# Nanobody mutations against a Streptomycetaceae transcriptional regulator

The target is the C-terminal region of a transcriptional regulatory protein from Streptomycetaceae. Its binding site combines a helical face with neighbouring loops and strands. The binder is a 126-residue nanobody, numbered sequentially rather than by an antibody scheme.

Target sequence: MRLAPKECAVLELLMRADGAVLSAEHLLEKGWDEHADPFTNAVRLVIHTLRRKLGTPQLVHTATGAGYYLGSR

Starting nanobody: QVQLQESGGGLVQAGGSLRLSCAASGGTFSRLQMAWFRQAPGKAREFAAGIGGNGSYTDYEDSVKGRFTISRDNAKNTMYLQMNSLKPEDTAVYYCAAMREDSIDDDDDGEDWKYWGKGTQVTVSS

Computed backbone of the complex, before any changes:
């Protein structure tokens, strides 16, 4: 399995958060911060790609209304 | 309300090329993250390629990588799929799909994509 640089960056942010919920805005700021266009609009697609590539069991979860987190719950 | 309409499908010989288009209306196109899915006869619908709102991030399913190119023209509210070196196994109905940039209502498994076109048939003959 091979992850693109942005996929790796988002996964690393989620891993470092140790199960805490990170908002899409937070992921955009930290994952794209160096050279990011603020209208990139790719965070959801990157999350979708991570879920597809990581497969089952699903490790990347949505906290509805808040953001994304890594782990069993 | 976003509405999507695919075009450009058809019959093509193996080794050939097609370019699919997806015209979007309603809402703000540049705020849509978009993708092409495909569904071959008797199979589940599968992700083929995706593109972020400004076009800089793209993702491809492994079986199409290097042959298909996703792109978008935000001035024309249109997304494209350039399909080269087509094979009979690429035969499928191709669907345009979209999701808004910041929807937190995506807690369904694999159901993040809220907007879908009706599909366009691509048939690749040997």
């Amino acid at each position: 399995m091979r992850l693109a640089p942005k996929e790796c960056a988002v996964l690393e942010l989620l891993m470092r958060a140790d199960g805490a919920v990170l908002s899409a805005e937070h992921l955009l700021e930290k994952g794209w911060d160096e050279h990011a266009d603020p209208f990139t609009n790719a965070v959801r697609l990157v999350i979708h790609t991570l879920r597809r590539k990581l497969g089952t069991p699903q490790l990347v979860h949505t906290a509805t209304g808040a953001g994304y987190y890594l782990g069993s719950r | 309300q976003v509405q999507l309409q695919e075009s450009g499908g058809g019959l093509v010989q193996a080794g050939g090329s097609l370019r699919l288009s997806c015209a979007a209306s309603g809402g703000t196109f540049s705020r849509l993250q978009m993708a092409w899915f495909r569904q071959a006869p008797g199979k589940a619908r599968e992700f083929a390629a995706g593109i972020g709102g400004n076009g800089s991030y793209t993702d491809y399913e492994d079986s199409v990588k290097g042959r298909f190119t996703i792109s978008r023209d935000n001035a024309k509210n249109t997304m494209y799929l350039q399909m080269n070196s087509l094979k009979p196994e690429d035969t499928a109905v191709y669907y345009c799909a979209a999701m808004r940039e910041d929807s937190i209502d995506d807690d369904d498994d694999g159901e993040d994509w809220k907007y879908w076109g009706k599909g366009t048939q691509v048939t690749v003959s040997s």

All structures and effects on binding here are computed, not measured. Each variant is built on and compared with the template, the best design so far.

## 1. Position 57

With CDR2 tyrosine 57 to aspartate, the nanobody is predicted to bind far worse. The tyrosine lies against target Lys6, Glu7, Ala42, Leu45 and Val46 and hydrogen-bonds to Glu7. Aspartate yields no reliable pose, probably because it cannot cover this partly hydrophobic patch and brings negative charge near Glu7.

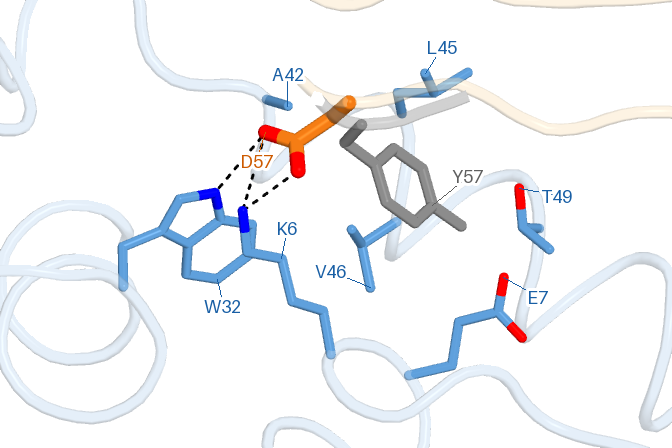
Tyrosine 57 to aspartate near target Lys6, Glu7, Leu45 and Val46, with the old side chain gray, the new one orange and target residues blue. Only one of the repeated predictions is pictured each time, with dashes for its possible hydrogen bonds; the discussion ignores those that don't recur across predictions.

## 2. Positions 30 and 99

Compared with the template, serine 30 to asparagine plus methionine 99 to arginine shows a large predicted affinity loss. In CDR1, Ser30 bonds through its backbone to target Asn41, while CDR3 Met99 rests on target Arg44 and Leu45. The variant's placement is uncertain; an arginine beside Arg44 may be repelled.

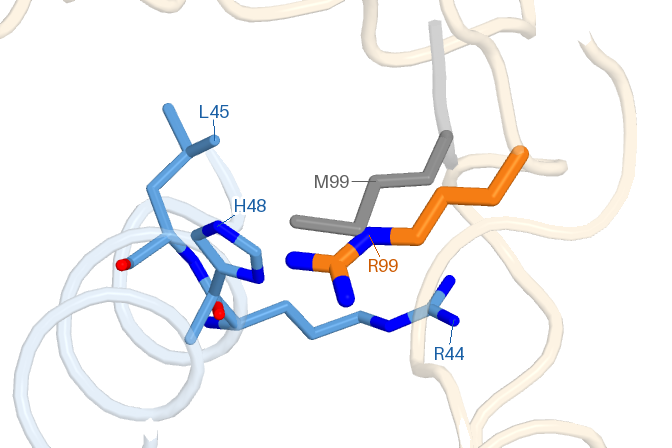
Methionine 99 to arginine beside target Arg44, Leu45 and His48.

## 3. Positions 50, 53, 106 and 107

Per the model, combining glycine 50 to arginine, glycine 53 to serine, aspartate 106 to proline and aspartate 107 to serine probably lowers affinity sharply. No dependable pose emerges. Both CDR2 glycines, near target Leu45 and Asn41 respectively, gain bulk. In CDR3, proline cannot keep the Asp106 salt bridge to target Arg44, while Asp107 only grazes target Thr62.

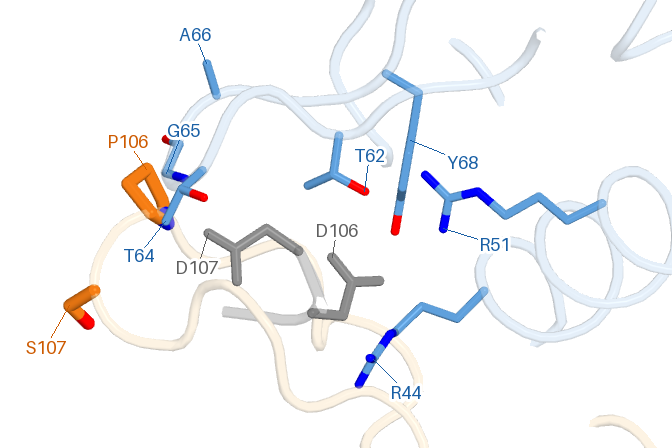
Aspartate 106 to proline and aspartate 107 to serine, laid onto the template's pose near target Arg44 and Thr62.

## 4. Positions 31, 53, 59 and 101

For arginine 31 to threonine, glycine 53 to tyrosine, aspartate 59 to glutamate and glutamate 101 to serine, the computed verdict is strongly detrimental. Arg31, Gly53 and Glu101 all adjoin target Asn41. CDR2 Asp59 hydrogen-bonds to target Thr49 and pairs with Arg52, a geometry that longer glutamate might upset. Without a trustworthy pose, the cause stays open.

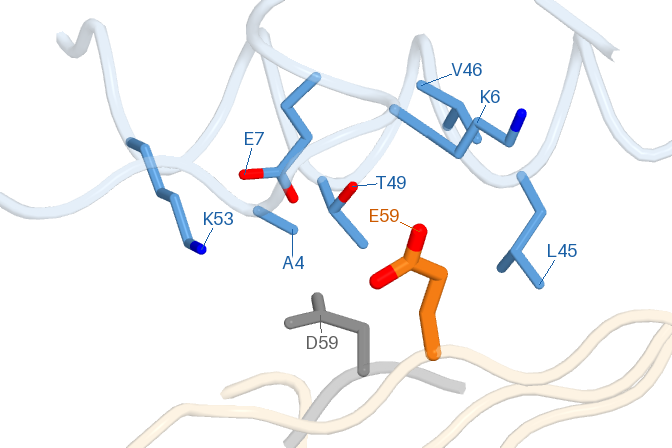
Aspartate 59 to glutamate near target Glu7, Thr49 and Lys53.

## 5. Positions 53, 57, 100 and 107

With glycine 53 to arginine, tyrosine 57 to asparagine, arginine 100 to isoleucine and aspartate 107 to serine, modelled binding is much worse. The nanobody finds no convincing placement. Arg100 bonds to target Arg44 through its backbone, which isoleucine could also do, so the missing Tyr57 ring and bulk at 53 are likelier causes.

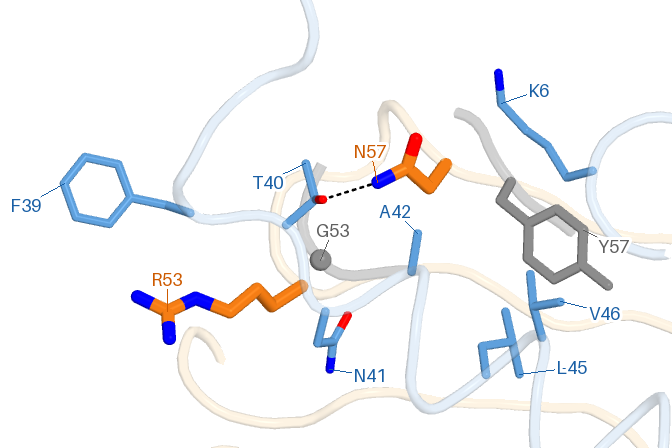
Tyrosine 57 to asparagine and glycine 53 to arginine near target Lys6, Asn41 and Leu45.

## 6. Position 59

Against the template, aspartate 59 to tyrosine shows a steep drop in predicted affinity. No reliable pose remains. Although aspartate sits near the like-charged target Glu7, its small size and bonds to Thr49 and Arg52 apparently suit this spot better than a neutral ring.

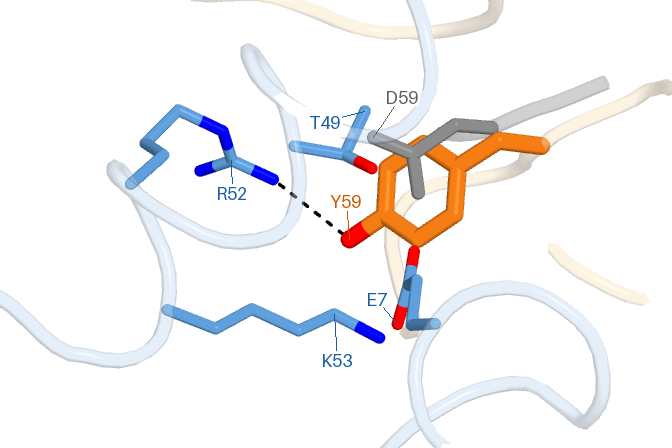
Aspartate 59 to tyrosine near target Glu7, Thr49 and Arg52.

## 7. Positions 33 and 57

The model suggests that glutamine 33 to glutamate with tyrosine 57 to valine lowers affinity. CDR1 Gln33 hydrogen-bonds to the target backbone at Asn41, Arg44 and Leu45. Glutamate lacks its hydrogen-bond donor, and valine lacks tyrosine's reach. Either could explain why the pose becomes uncertain.

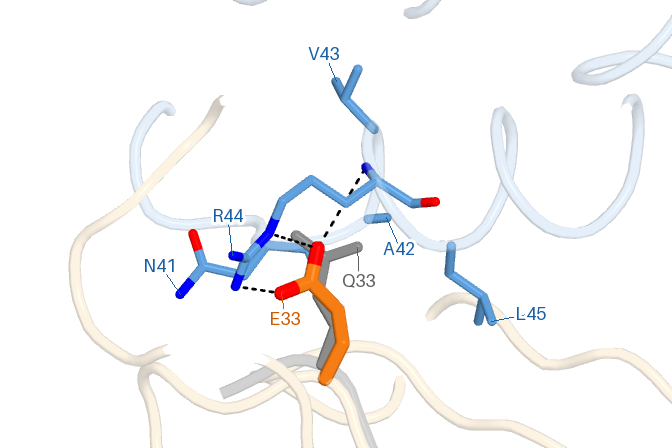
Glutamine 33 to glutamate beside target residues Asn41 to Leu45.

## 8. Positions 30, 53, 59 and 105

Serine 30 to glycine, glycine 53 to tyrosine, aspartate 59 to serine and aspartate 105 to asparagine are together predicted to be detrimental. Ser59 hydrogen-bonds to target Thr49 and Arg52 but forms no salt bridge. Tyr53 leans on target Thr40 and gives up the backbone bond to Asn41. Positions 30 and 105 make no lasting contact.

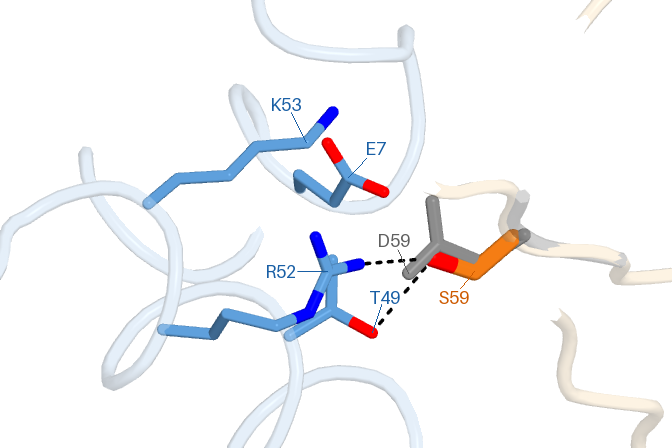
Aspartate 59 to serine near target Thr49 and Arg52.

## 9. Position 103

The serine 103 to aspartate variant is predicted to bind better. This CDR3 residue keeps its backbone bond to target Arg44, and the added negative charge plausibly complements that arginine, though it makes no new direct contact. Nearby, Glu101 shifts from target Asn41 to Val43, and Asp105 settles against Thr62. This variant becomes the template.

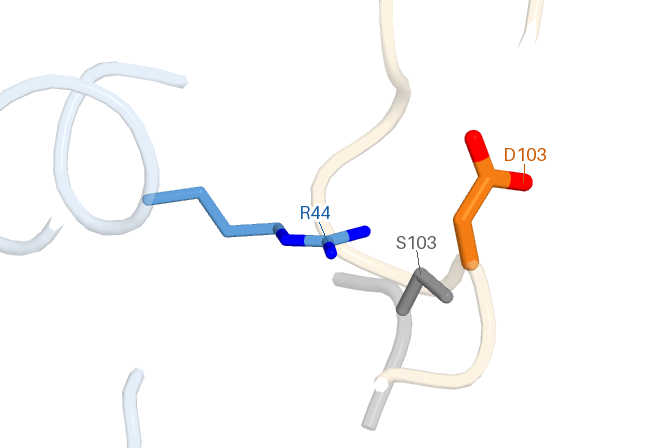
Serine 103 to aspartate beside target Arg44.

## 10. Positions 30, 53, 57 and 101

Relative to the new template, serine 30 to alanine, glycine 53 to threonine, tyrosine 57 to histidine and glutamate 101 to serine show a predicted affinity loss. His57 retains most of tyrosine's packing but misses target Glu7, a possible cause. Thr53 bonds to the target backbone at Phe39 and Asn41, Ser101 trades Ala24 and Val43 for Asn41, and Ala30 has no steady partner.

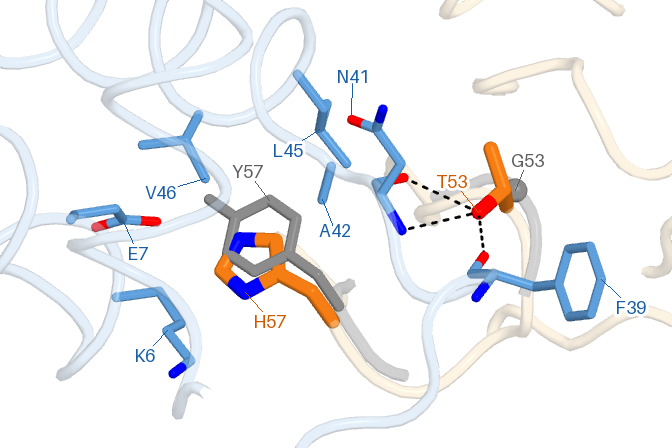
Tyrosine 57 to histidine and glycine 53 to threonine near target Glu7, Asn41 and Leu45.

## 11. Positions 99 and 105

Per the model, methionine 99 to glutamine with aspartate 105 to tyrosine probably reduces affinity. Polar Gln99 leaves target Leu45 and only brushes Arg44. Tyr105 lies on target Arg44, forfeiting aspartate's salt bridges to Arg44 and Arg51 and its bond to Thr62. Either loss could matter.

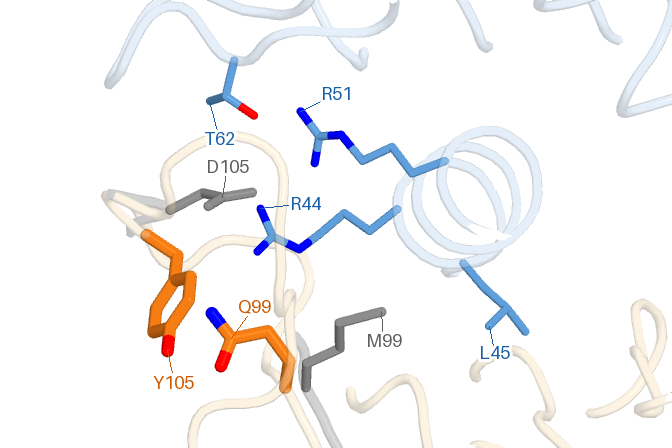
Aspartate 105 to tyrosine and methionine 99 to glutamine near target Arg44, Leu45 and Arg51.

## 12. Positions 50 and 100

For glycine 50 to valine with arginine 100 to aspartate, the computed verdict is heavily detrimental. The pose is unreliable, and the contacts offer little explanation. Valine may crowd the space by target Leu45, or the charge reversal may disturb the CDR3 backbone that holds target Arg44.

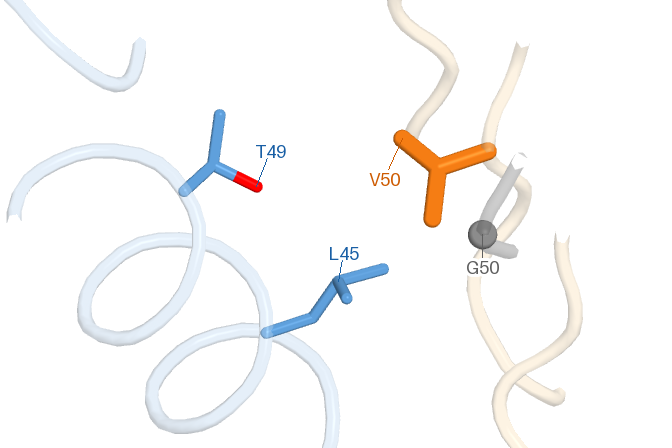
Glycine 50 to valine near target Leu45 and Thr49.

## 13. Positions 52, 53, 59 and 109

With glycine 52 to alanine, glycine 53 to isoleucine, aspartate 59 to serine and aspartate 109 to asparagine, predicted binding is worse. Ala52 and Ile53 meet target Ala42 and Asn41, but the backbone bonds from position 53 disappear, as does the salt bridge from 59 to target Arg52. Asn109 loses a marginal contact. The added packing apparently cannot compensate.

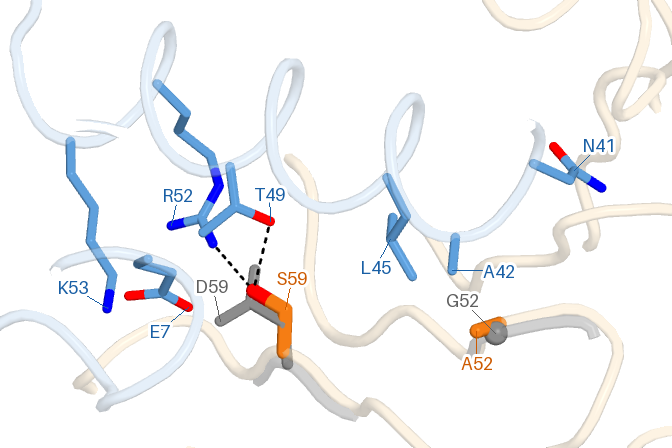
Aspartate 59 to serine and glycine 52 to alanine near target Ala42, Thr49 and Arg52.

## 14. Positions 59 and 111

Compared with the template, aspartate 59 to tryptophan plus glutamate 111 to asparagine shows a large modelled affinity loss. No credible pose results. CDR3 Glu111 had rested on target His48, but a bulky ring replacing the charged partner of target Arg52 is the stronger suspect, given variant 6.

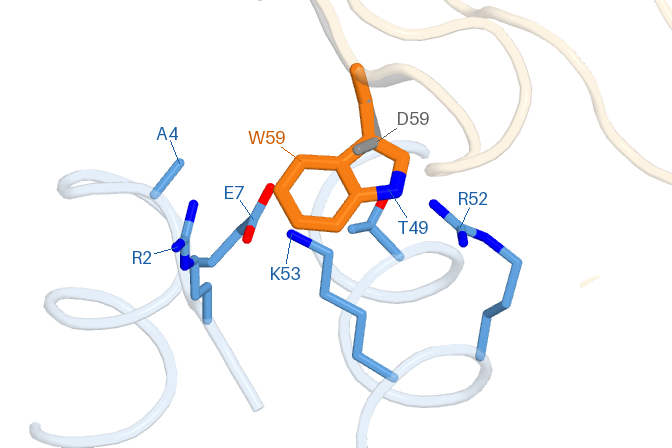
Aspartate 59 to tryptophan, laid onto the template's pose near target Thr49 and Arg52.

## 15. Positions 33, 101, 104 and 105

The model suggests that glutamine 33 to asparagine, glutamate 101 to threonine, isoleucine 104 to threonine and aspartate 105 to tyrosine together boost affinity. Tyr105 gives up the salt bridges but spreads across target Thr62 and Thr64 to Tyr68, bonding to the backbone of Ala24 and Gly65. Thr101 bonds to the target Phe39 backbone, and Asp103 gains a bond to target Tyr68. Asn33 touches only target Leu45, and Thr104 stays peripheral.

Tyr105 sits differently in variant 11, so its value may depend on its neighbours. All four mutations carry forward.

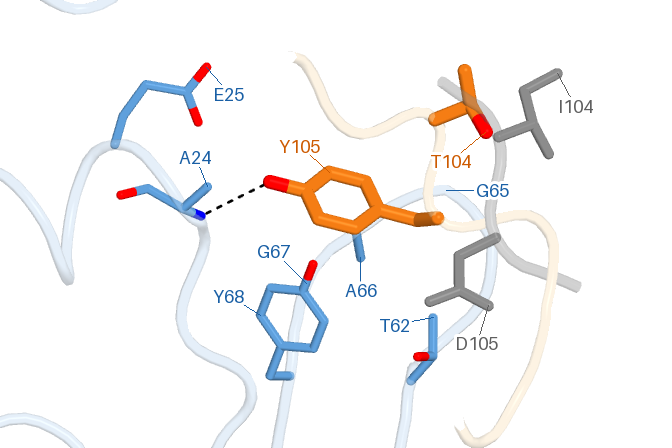
Aspartate 105 to tyrosine and isoleucine 104 to threonine near target Ala24, Gly65 and Tyr68.

## 16. Positions 102 and 113

For aspartate 102 to threonine with tryptophan 113 to phenylalanine, both in CDR3, the predicted verdict is beneficial. Thr102 loses a backbone bond to target Arg44. Phe113 stays on target His48 but loses the hydrogen bond to it and the Leu45 contact. The smaller ring may let the loop settle: Met99 and Asp112 now reach His48, and Tyr105 bonds to target Glu25. Both mutations join the template.

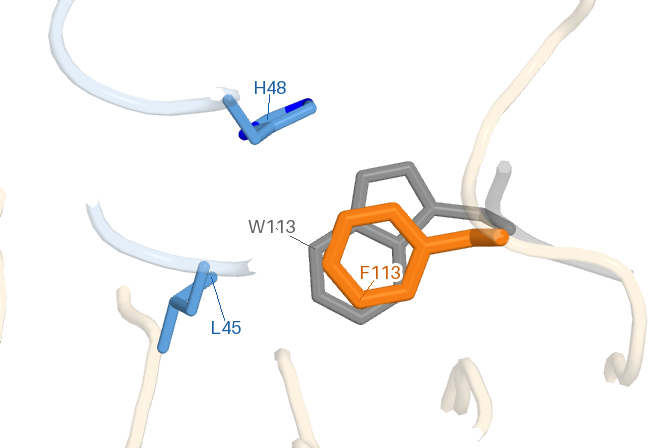
Tryptophan 113 to phenylalanine beside target Leu45 and His48.

## 17. Positions 53 and 102

With glycine 53 to lysine and threonine 102 to valine, the nanobody is predicted to bind far worse. Lys53 only skims the target loop, and the backbone bonds from positions 53 and 54 to target Thr40 vanish. Val102 grazes target Asn41 instead of Arg44, and Arg100 switches its backbone bond likewise. Lysine may be displacing CDR2, though its effect is not isolated.

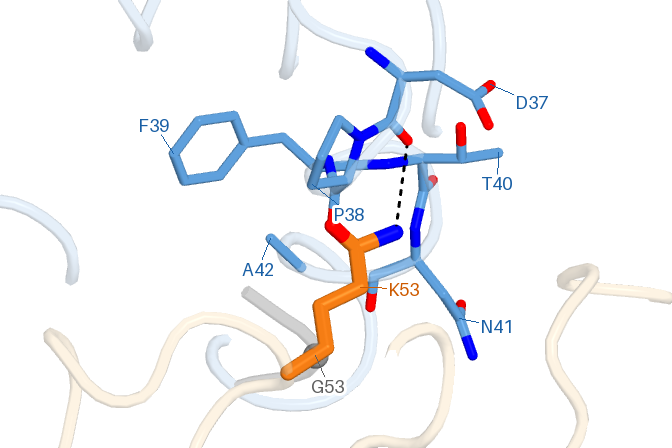
Glycine 53 to lysine beside target residues Asp37 to Ala42.

## The resulting design

The best design is variant 16, which also carries the mutations of variants 9 and 15. It is predicted to bind far better than the starting nanobody, with a confidently modelled interface.

Final sequence: QVQLQESGGGLVQAGGSLRLSCAASGGTFSRLNMAWFRQAPGKAREFAAGIGGNGSYTDYEDSVKGRFTISRDNAKNTMYLQMNSLKPEDTAVYYCAAMRTTDTYDDDDGEDFKYWGKGTQVTVSS

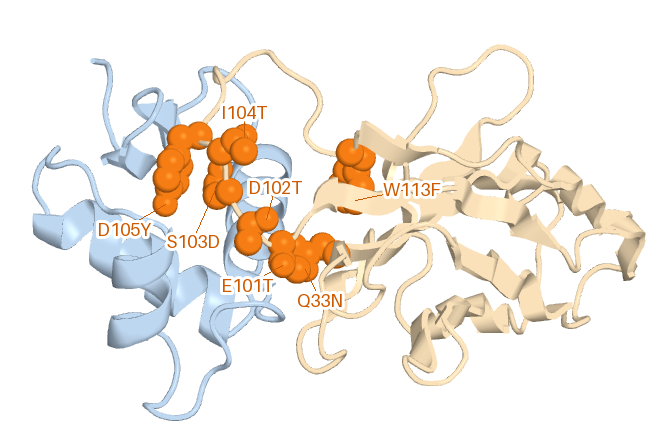
The final complex, with the target pale blue, the nanobody pale orange and side chains that differ from the start as orange spheres.

## What the target wants

In CDR2, the predictions favor Tyr57, whose ring covers target Ala42, Leu45 and Val46 while bonding to Glu7, and short, acidic Asp59 facing target Thr49 and Arg52. They also favor Gly53, with its backbone against target Thr40. Every variant altering it fares worse, though always alongside other mutations.

In CDR3, they favor nonpolar Met99 by target Leu45, acidic Asp103 by Arg44 and aromatic Phe113 on His48. Tyr105 suits the target's Gly65 to Tyr68 stretch when accompanied by Asn33, Thr101 and Thr104.

The predictions argue against smaller residues at 57, large rings or loss of charge at 59 and, more tentatively, bulk at 50 or 53 and polar or positive side chains at 99.